Mutations in an antibody Fv designed against Ybl169

The target was Ybl169 from Escherichia coli.

Target sequence: MAVSTADNLGTAFVDNYGTLTLNSTSAWQLTNNISGYGNVRKTGAGALNISDNAKWTGMTDIIQGTVILGNADSPVMLGSNQVIVEEQGKLSGFGGVAGNLSIVV

Starting Fv, numbered sequentially along each chain: VH: QVQLKESGPGLVAPSQSLSITCTVSGFSLTDYNVNWIRQPPGKGLEWLGMIFKKGTVMYNSALKSRLSITKDNSKSQVFLKMNSLQTDDTARYYCARMKTINGYIAYLDYWGQGTLVTVSA VL: DIQMTQTTSSLSASLGDRVTISCRASHDIDGYLNWYQQKPDGTLKLLIYYTDNLQSGVPSRFSGSGSGTDYSLTISNLEQEDVATYFCQQSISAESTFGGGTKLEIK

Predicted complex (target, then binder):
Amino acid sequence: MAVSTADNLGTAFVDNYGTLTLNSTSAWQLTNNISGYGNVRKTGAGALNISDNAKWTGMTDIIQGTVILGNADSPVMLGSNQVIVEEQGKLSGFGGVAGNLSIVV
Amino acid sequence: QVQLKESGPGLVAPSQSLSITCTVSGFSLTDYNVNWIRQPPGKGLEWLGMIFKKGTVMYNSALKSRLSITKDNSKSQVFLKMNSLQTDDTARYYCARMKTINGYIAYLDYWGQGTLVTVSA
Amino acid sequence: DIQMTQTTSSLSASLGDRVTISCRASHDIDGYLNWYQQKPDGTLKLLIYYTDNLQSGVPSRFSGSGSGTDYSLTISNLEQEDVATYFCQQSISAESTFGGGTKLEIK
């Protein structure tokens, strides 16, 4: 699957086998079911809220802004095999990562 | 009166498994998350994992292959199991209740007294 | 993971002193920082949650401050019962980490 950038995916089910860029320039409550072994990149300064719909197994690269995983009452487990939090990125909320977590300083 | 109390084996041989029970009173396990933390002698605190009020479990990523956290809401008990023990798993093991504010602010408002587990041949 | 550093491992002070214990995070933790007291017998209790909120039943001589990566616990008018080890904890995500602790003694 080719690289794609999406500010708003609507309600579509997404199978990602390439690289999917989630460019949240403002706050975005992700409601799509996303699956596949492809990579996901988070860009944009806005917060991205992820619920139980995060099924992808590829790498997650948090380049900019905050990814919020569920909360302390409703946790979210990312199926991603590797999560990278880059210098301008942030990971918060009450969730976990199935794979490795790396935080770039 | 909120209370948590850990009950464990005391002494365990290397390569064996550890099982610790946290018995709680004064609150329901359906209303609060419970965390496990350990402290090796003379060292700091290490978070091991937590079980959420709805049953989801999260683990310290470095230890997750050896850990299992479960609970029985009707018995007010939370269980920690750790496999393949080594001498550096010697520690005081604590359970603690997590309080949350609006799902975002979280902290451990009540702790058990801890139980010492020694891993020795 | 986010590393929490308490550079002062041991601190000695006199009764009535004002002491400050520092805690630094490797990444911005947005004020999601808690403080715990461990008495010599190993018992732990919460002092401060979310940077500066005093837990019910904790004396007002305890206070917290900070932002970003730098946080502090202050004890004014030090008392004998304050002999303890103090730990910070980040809780910005589920996999929380603790500082190494600062042991406070009365000289």

Nothing was measured experimentally; all structures and binding effects are computational predictions.

Design 1 combined heavy-chain F to L at position 52 (CDR-H2) with light-chain D to N at position 28 (CDR-L1). The bottom line was poorer predicted binding. The mutations removed an aromatic ring and a negative charge, but neither this design nor the starting Fv could be placed reliably on the target, so contacts offered no explanation. The starting Fv remained the reference.

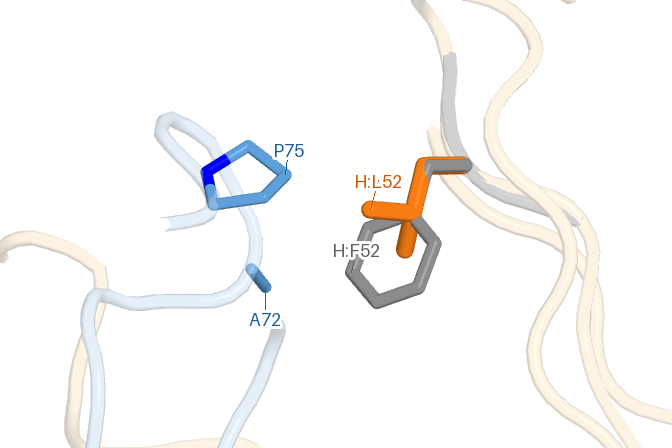
Heavy-chain F to L at position 52 with target A72 and P75, the old binder laid onto the new pose (old side chain gray, new orange, target residues blue). Each close-up shows one of several predicted models, with close polar atoms joined by dashes; the text goes by what most predictions agree on, which may be fewer bonds.

Design 2 changed light-chain A to I at position 94 (CDR-L3). With this mutation, binding was likely to be poorer. A methyl group gave way to a bulkier, branched side chain, but the binding mode stayed unresolved and no clash could be established. The reference was kept.

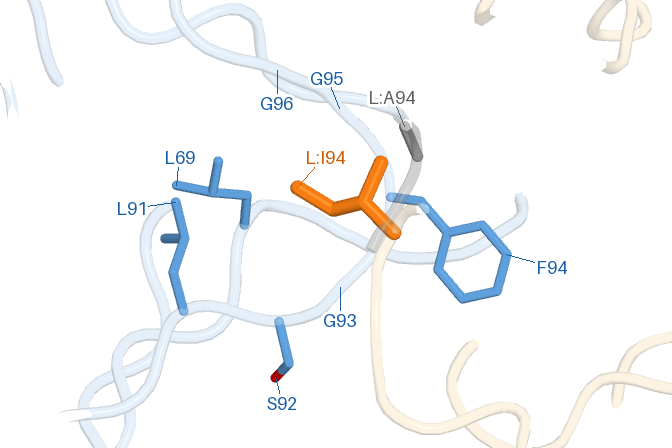
Light-chain A to I at position 94, with target L91, S92, G93, F94 and G95.

Design 3 paired heavy-chain N to F at position 33 (CDR-H1) with light-chain A to Q at position 94. For this variant, predicted affinity declined. Both side chains grew, the first losing an amide and the second gaining one. Their effects could not be separated or traced to contacts, since placement remained uncertain. Neither was retained.

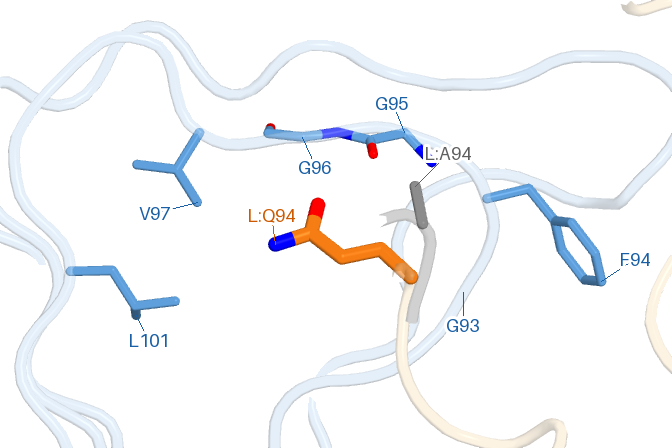
Light-chain A to Q at position 94, with target G93, F94, G95 and G96.

Design 4 changed light-chain A to M at position 94. The net result was weaker predicted binding, and the reference stood. No dependable complex emerged. Branched, polar and flexible replacements had now all fared worse than alanine, which hinted at a preference for a small residue here.

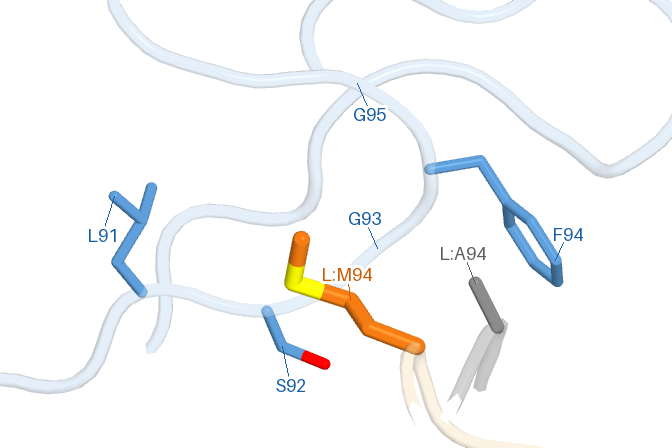
Light-chain A to M at position 94 with target L91, S92, G93, F94 and G95, the old binder laid onto the new pose.

Design 5 carried light-chain D to W at position 30 (CDR-L1) and I to Y at position 92 (CDR-L3). With both in place, binding was expected to be poorer. The large aromatic rings did not settle the Fv on a definite site, leaving the decline unexplained. Both mutations were dropped.

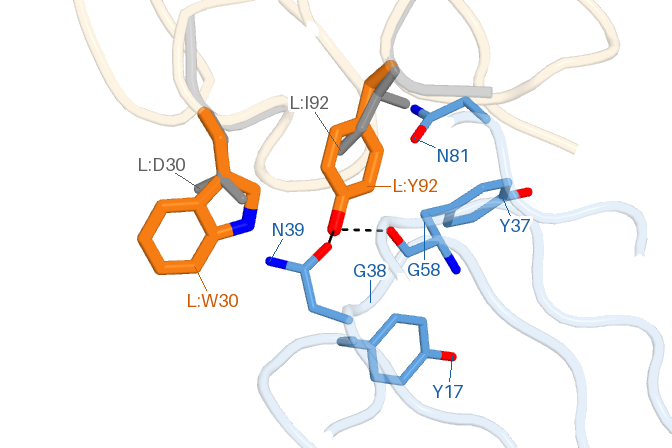
Light-chain I to Y at position 92 and D to W at position 30 with target Y17, Y37 and N39, the old binder laid onto the new pose.

Design 6 combined heavy-chain T to D at position 56 (CDR-H2) with G to M at position 103 (CDR-H3). For this variant, predicted affinity improved greatly, and it became the reference. A credible complex appeared where there had been none. Heavy-chain D56 rested against target P75, while heavy-chain M103 lay against target N71 and formed a backbone-to-backbone hydrogen bond with target A72. Replacing glycine may have steadied CDR-H3 and added surface to meet this target loop, although neither mutation could be credited alone.

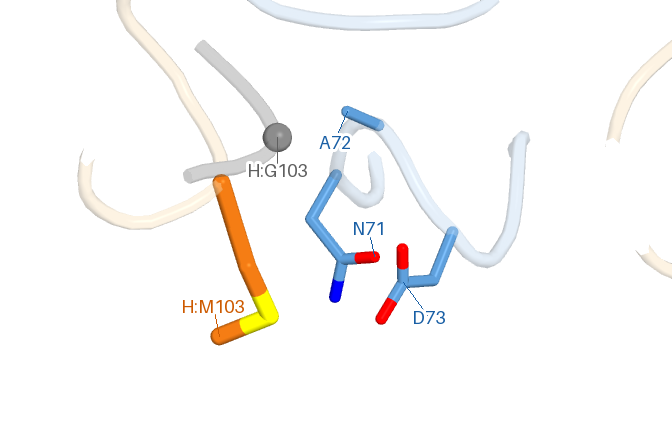
Heavy-chain G to M at position 103, with target N71, A72 and D73.

Design 7 paired heavy-chain M to T at position 103 with light-chain H to L at position 27 (CDR-L1). Overall, predicted binding was poorer. The shorter threonine only grazed target N71, A72 and F94, and the backbone hydrogen bond disappeared. Light-chain H27 had contacted target I103 and V105 and hydrogen-bonded to the I103 backbone; leucine, lacking a polar group, kept only nonpolar contact with I103. Either loss could have contributed, and the reference was unchanged.

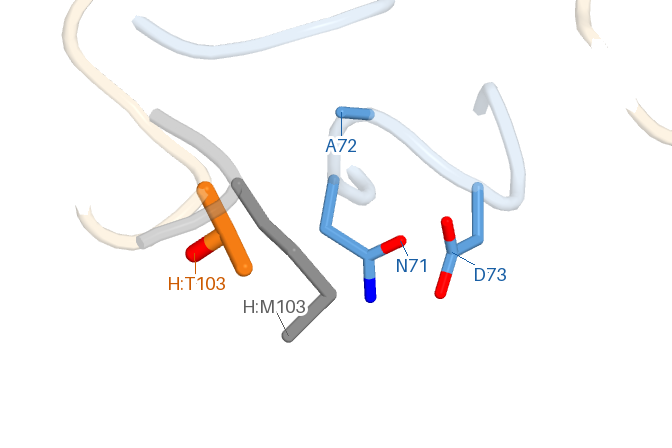
Heavy-chain M to T at position 103, with target N71, A72 and D73.

Design 8 carried heavy-chain M to F at position 58 (CDR-H2) and M to I at position 98 (CDR-H3). With these mutations, binding was likely to be much poorer. Heavy-chain M58 had fitted against target P75 and G95, and heavy-chain M98 against target F94; afterwards the Fv had no reliable position. A rigid ring or a β-branched side chain may have fitted badly where flexible methionine had served. Both were discarded.

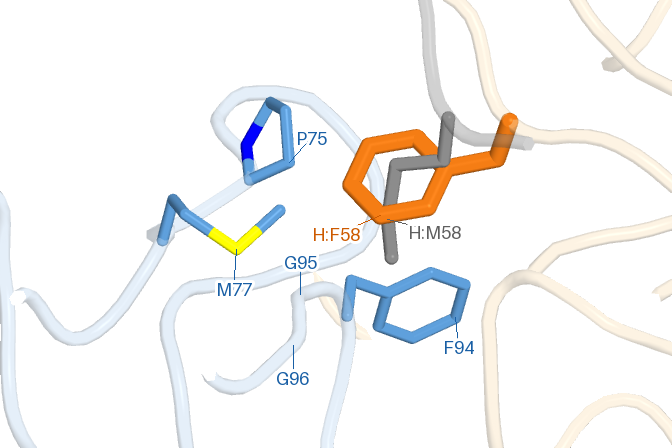
Heavy-chain M to F at position 58, with target P75, M77, F94 and G95.

Design 9 changed heavy-chain Y to D at position 104 (CDR-H3). For this variant, computed affinity fell, and the reference stayed. The tyrosine had hydrogen-bonded to target N49 and leaned on target I68 and N71. Aspartate lost all of this and merely brushed target F94, probably because it was too short and its charge ill suited to a partly nonpolar surface.

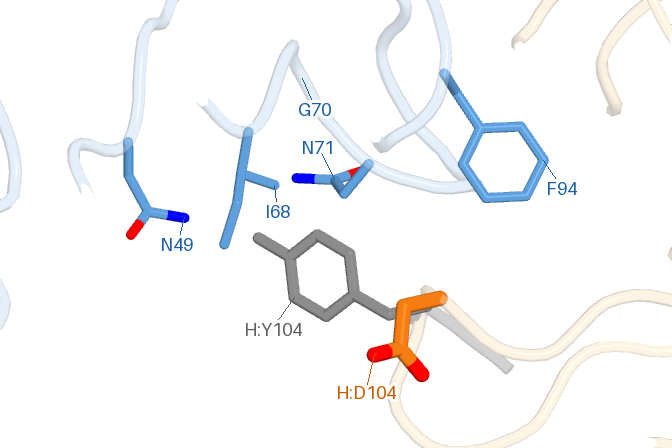
Heavy-chain Y to D at position 104, with target N49, I68, N71 and F94.

Design 10 changed heavy-chain M to P at position 103. The bottom line was far poorer predicted binding. Methionine had supplied contact with target N71 and a backbone hydrogen bond to target A72, whereas the proline variant could not be positioned with confidence. Proline has no backbone NH and restricts loop geometry, either of which could have disrupted this pairing. Methionine was kept.

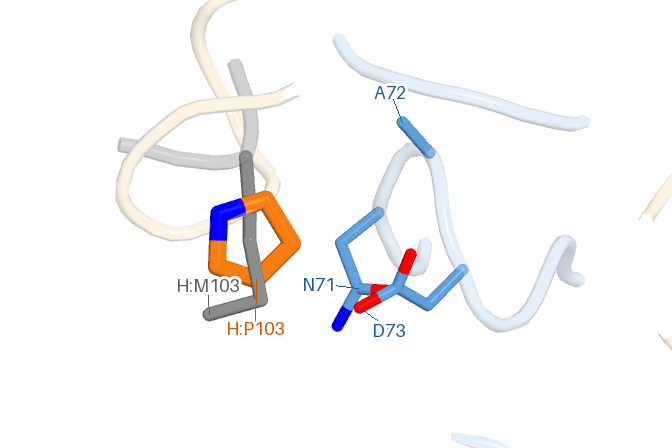
Heavy-chain M to P at position 103, with target N71, A72 and D73.

Design 11 changed heavy-chain Y to F at position 104. With this mutation, binding was expected to be weaker. The ring still met target I68 and N71, but the hydrogen bond to target N49 was gone. Since only the hydroxyl had been removed, that bond appeared to add something beyond the ring's fit. The reference kept its tyrosine.

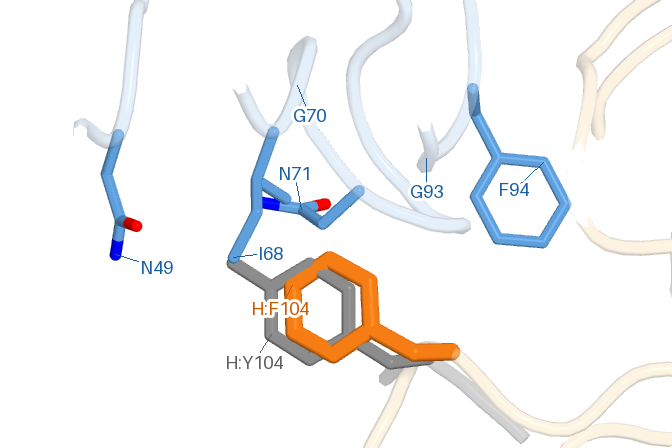
Heavy-chain Y to F at position 104, with target N49, I68 and N71.

Design 12 combined heavy-chain N to I at position 33 with F to V at position 52. For this variant, predicted affinity declined sharply. Heavy-chain N33 had hydrogen-bonded to the backbone of target A72, and heavy-chain F52 had covered target A72, P75 and F94. Isoleucine's side chain cannot form that bond and valine offers much less surface, which together may explain why no convincing complex remained. Neither was carried forward.

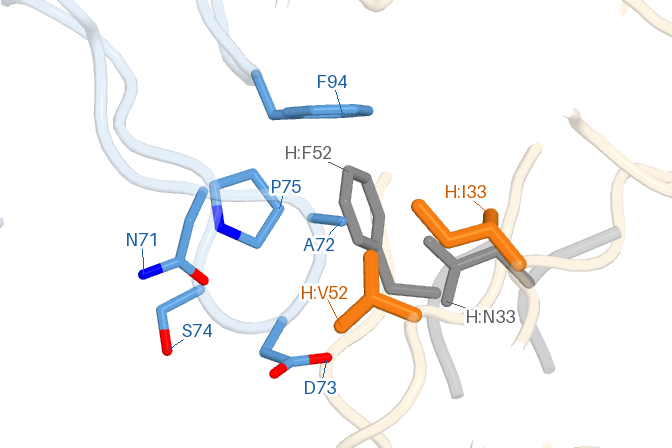
Heavy-chain F to V at position 52 and N to I at position 33, with target A72, P75 and F94.

Design 13 paired heavy-chain M to L at position 58 with T to S at position 100 (CDR-H3). The net result was improved predicted binding, making this the new reference. Leucine kept methionine's contacts with target P75 and G95 and also reached target F94, while serine largely gave up threonine's contact with target A72. Elsewhere, heavy-chain F52 gained contact with target D73, and heavy-chain M50 lost contact with target F94. Leucine may have fitted the nonpolar patch better, but its contribution was not isolated.

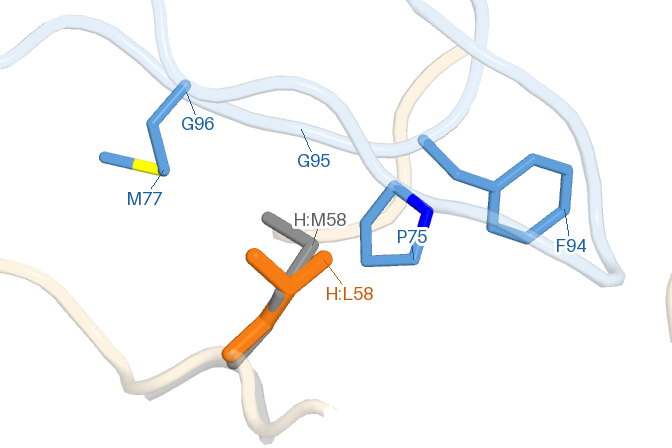
Heavy-chain M to L at position 58, with target P75, M77, F94 and G95.

Design 14 changed heavy-chain Y to P at position 104. With this mutation, binding was likely to be far weaker. The tyrosine's hydrogen bond to target N49 and contacts with target I68 and N71 gave way to an unresolved binding mode. Besides removing the ring, proline may have distorted CDR-H3 next to heavy-chain M103. The reference was retained.

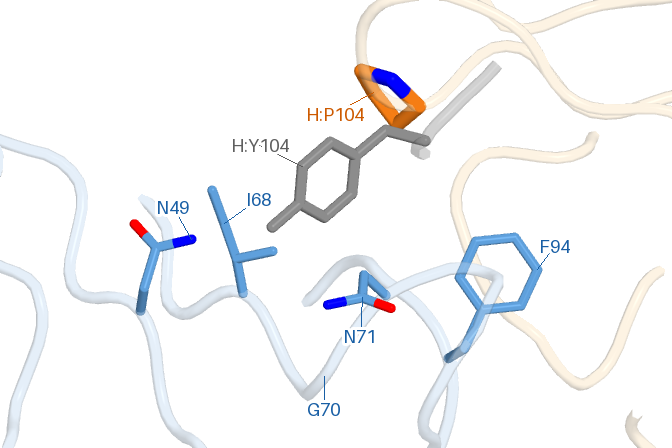
Heavy-chain Y to P at position 104 with target N49, I68 and N71, the variant laid onto the earlier design's pose.

Design 15 combined heavy-chain Y to R at position 104 with light-chain S to A at position 93 (CDR-L3). For this variant, predicted affinity held roughly steady, and the reference stayed. Arginine lost the hydrogen bond to target N49 and only skimmed target I68, S92 and F94. Light-chain alanine, like serine, made marginal contact with target G93. The contacts did not explain this tolerance; the long arginine may have partly substituted for tyrosine, or alanine may have offset a loss.

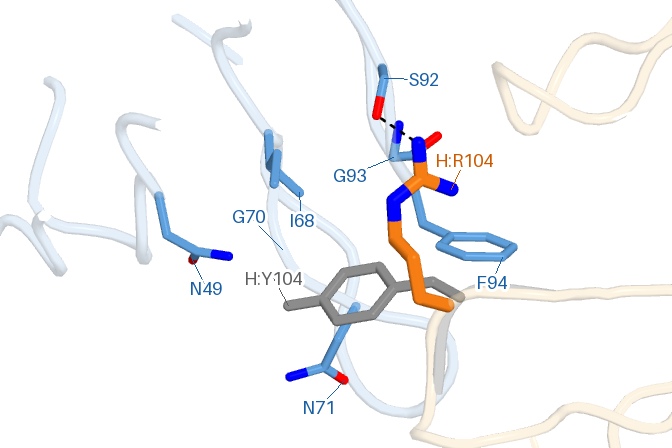
Heavy-chain Y to R at position 104, with target N49, I68, S92 and F94.

Design 16 changed light-chain S to L at position 93. The bottom line was improved predicted binding, and this became the reference. Serine had hardly reached target G93, whereas leucine settled against L91 and S92 on a target strand. The gain was attributable to this mutation alone, probably because the larger nonpolar side chain buried surface that serine had left uncovered.

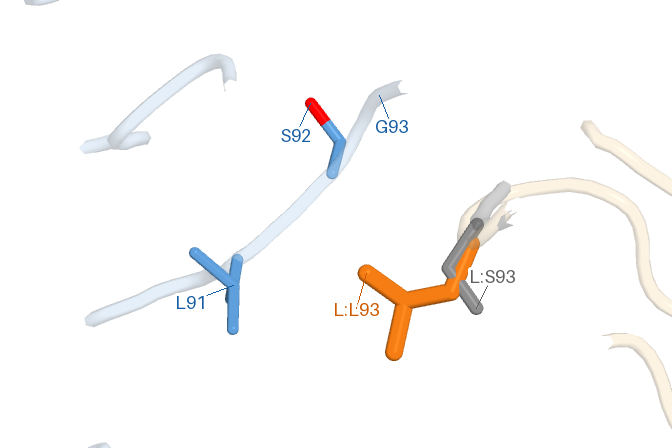
Light-chain S to L at position 93, with target L91, S92 and G93.

Design 17 carried heavy-chain D to L at position 56 and Y to F at position 104. With both made, binding was expected to be much poorer, and neither was kept. Leucine still touched target P75, and phenylalanine again met target I68 and N71 without bonding to target N49. Heavy-chain F52 also lost contact with target D73, and heavy-chain L58 with target P75. The decline exceeded that of design 11, suggesting that leucine unsettled CDR-H2, although the two references differed.

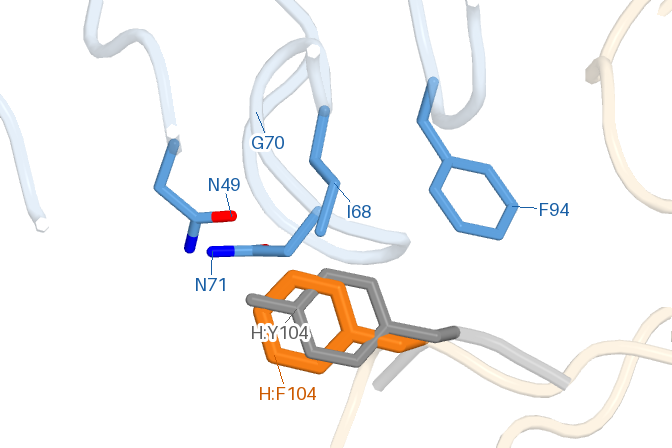
Heavy-chain Y to F at position 104, with target N49, I68 and N71.

Design 18 combined heavy-chain D to V at position 56 with L to V at position 58. For this variant, predicted affinity declined, and the reference stood. Heavy-chain V56 preserved contact with target P75, but heavy-chain V58 reached only target G95, losing P75 and F94. Heavy-chain F52 again parted from target D73. Valine was plausibly too short at position 58, though the two effects were not separated.

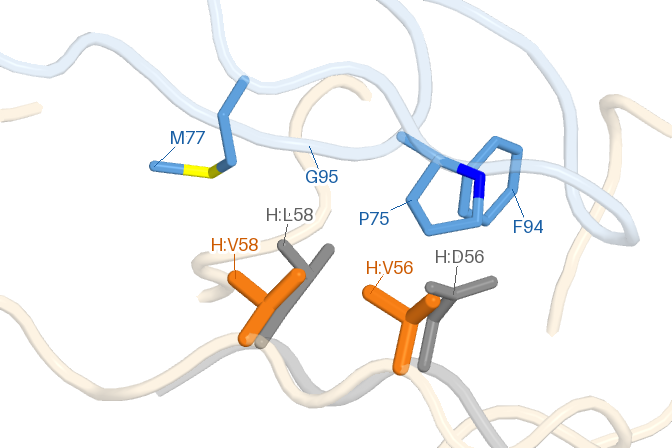
Heavy-chain L to V at position 58 and D to V at position 56, with target P75, F94 and G95.

Design 16 was the best overall, with far better predicted binding than the starting Fv and an interface modelled with moderate confidence. It carried heavy-chain D56, L58, S100 and M103 and light-chain L93.

Final sequence: VH: QVQLKESGPGLVAPSQSLSITCTVSGFSLTDYNVNWIRQPPGKGLEWLGMIFKKGDVLYNSALKSRLSITKDNSKSQVFLKMNSLQTDDTARYYCARMKSINMYIAYLDYWGQGTLVTVSA VL: DIQMTQTTSSLSASLGDRVTISCRASHDIDGYLNWYQQKPDGTLKLLIYYTDNLQSGVPSRFSGSGSGTDYSLTISNLEQEDVATYFCQQSILAESTFGGGTKLEIK

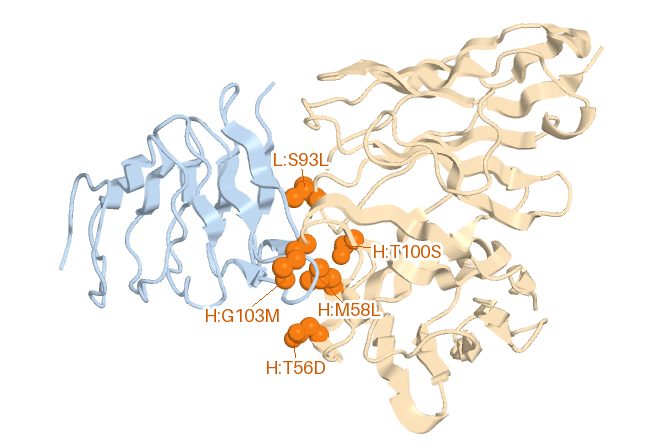
The whole final complex, with the target pale blue, the binder pale orange and side chains that differ from the start as orange spheres.

The predictions favored a binder that covered the target's N71 to P75 loop and K90 to G95 segment with nonpolar side chains and backbone hydrogen bonds. Around target P75 and F94, they favored an aromatic residue at heavy-chain position 52 and leucine at 58, with heavy-chain M98 and A106 also meeting F94. Heavy-chain N33 and M103 hydrogen-bonded to the target A72 backbone, and heavy-chain K53, which was never varied, formed a salt bridge with target D73. Aspartate was preferred at heavy-chain position 56, on evidence from paired mutations. At heavy-chain position 104, tyrosine supplied a ring for target I68 and a hydroxyl for target N49, although arginine was tolerated alongside another mutation.

In the light chain, the predictions favored leucine at position 93 against target L91 and S92, flanked by I92 and a small A94, both hydrogen-bonded through their backbones to target G93. Acidic light-chain D28 and D30 formed salt bridges with target K90, and light-chain H27 contacted target I103.

The predictions argued most clearly against proline at heavy-chain positions 103 and 104, and against aspartate or phenylalanine at 104. Less certainly, they disfavored enlarging light-chain A94, tried only before a binding mode was defined. Paired mutations also cautioned against shortening heavy-chain F52, L58 or M103, placing an aromatic ring at heavy-chain position 58 or isoleucine at 98, and making heavy-chain N33, heavy-chain D56 or light-chain H27 nonpolar.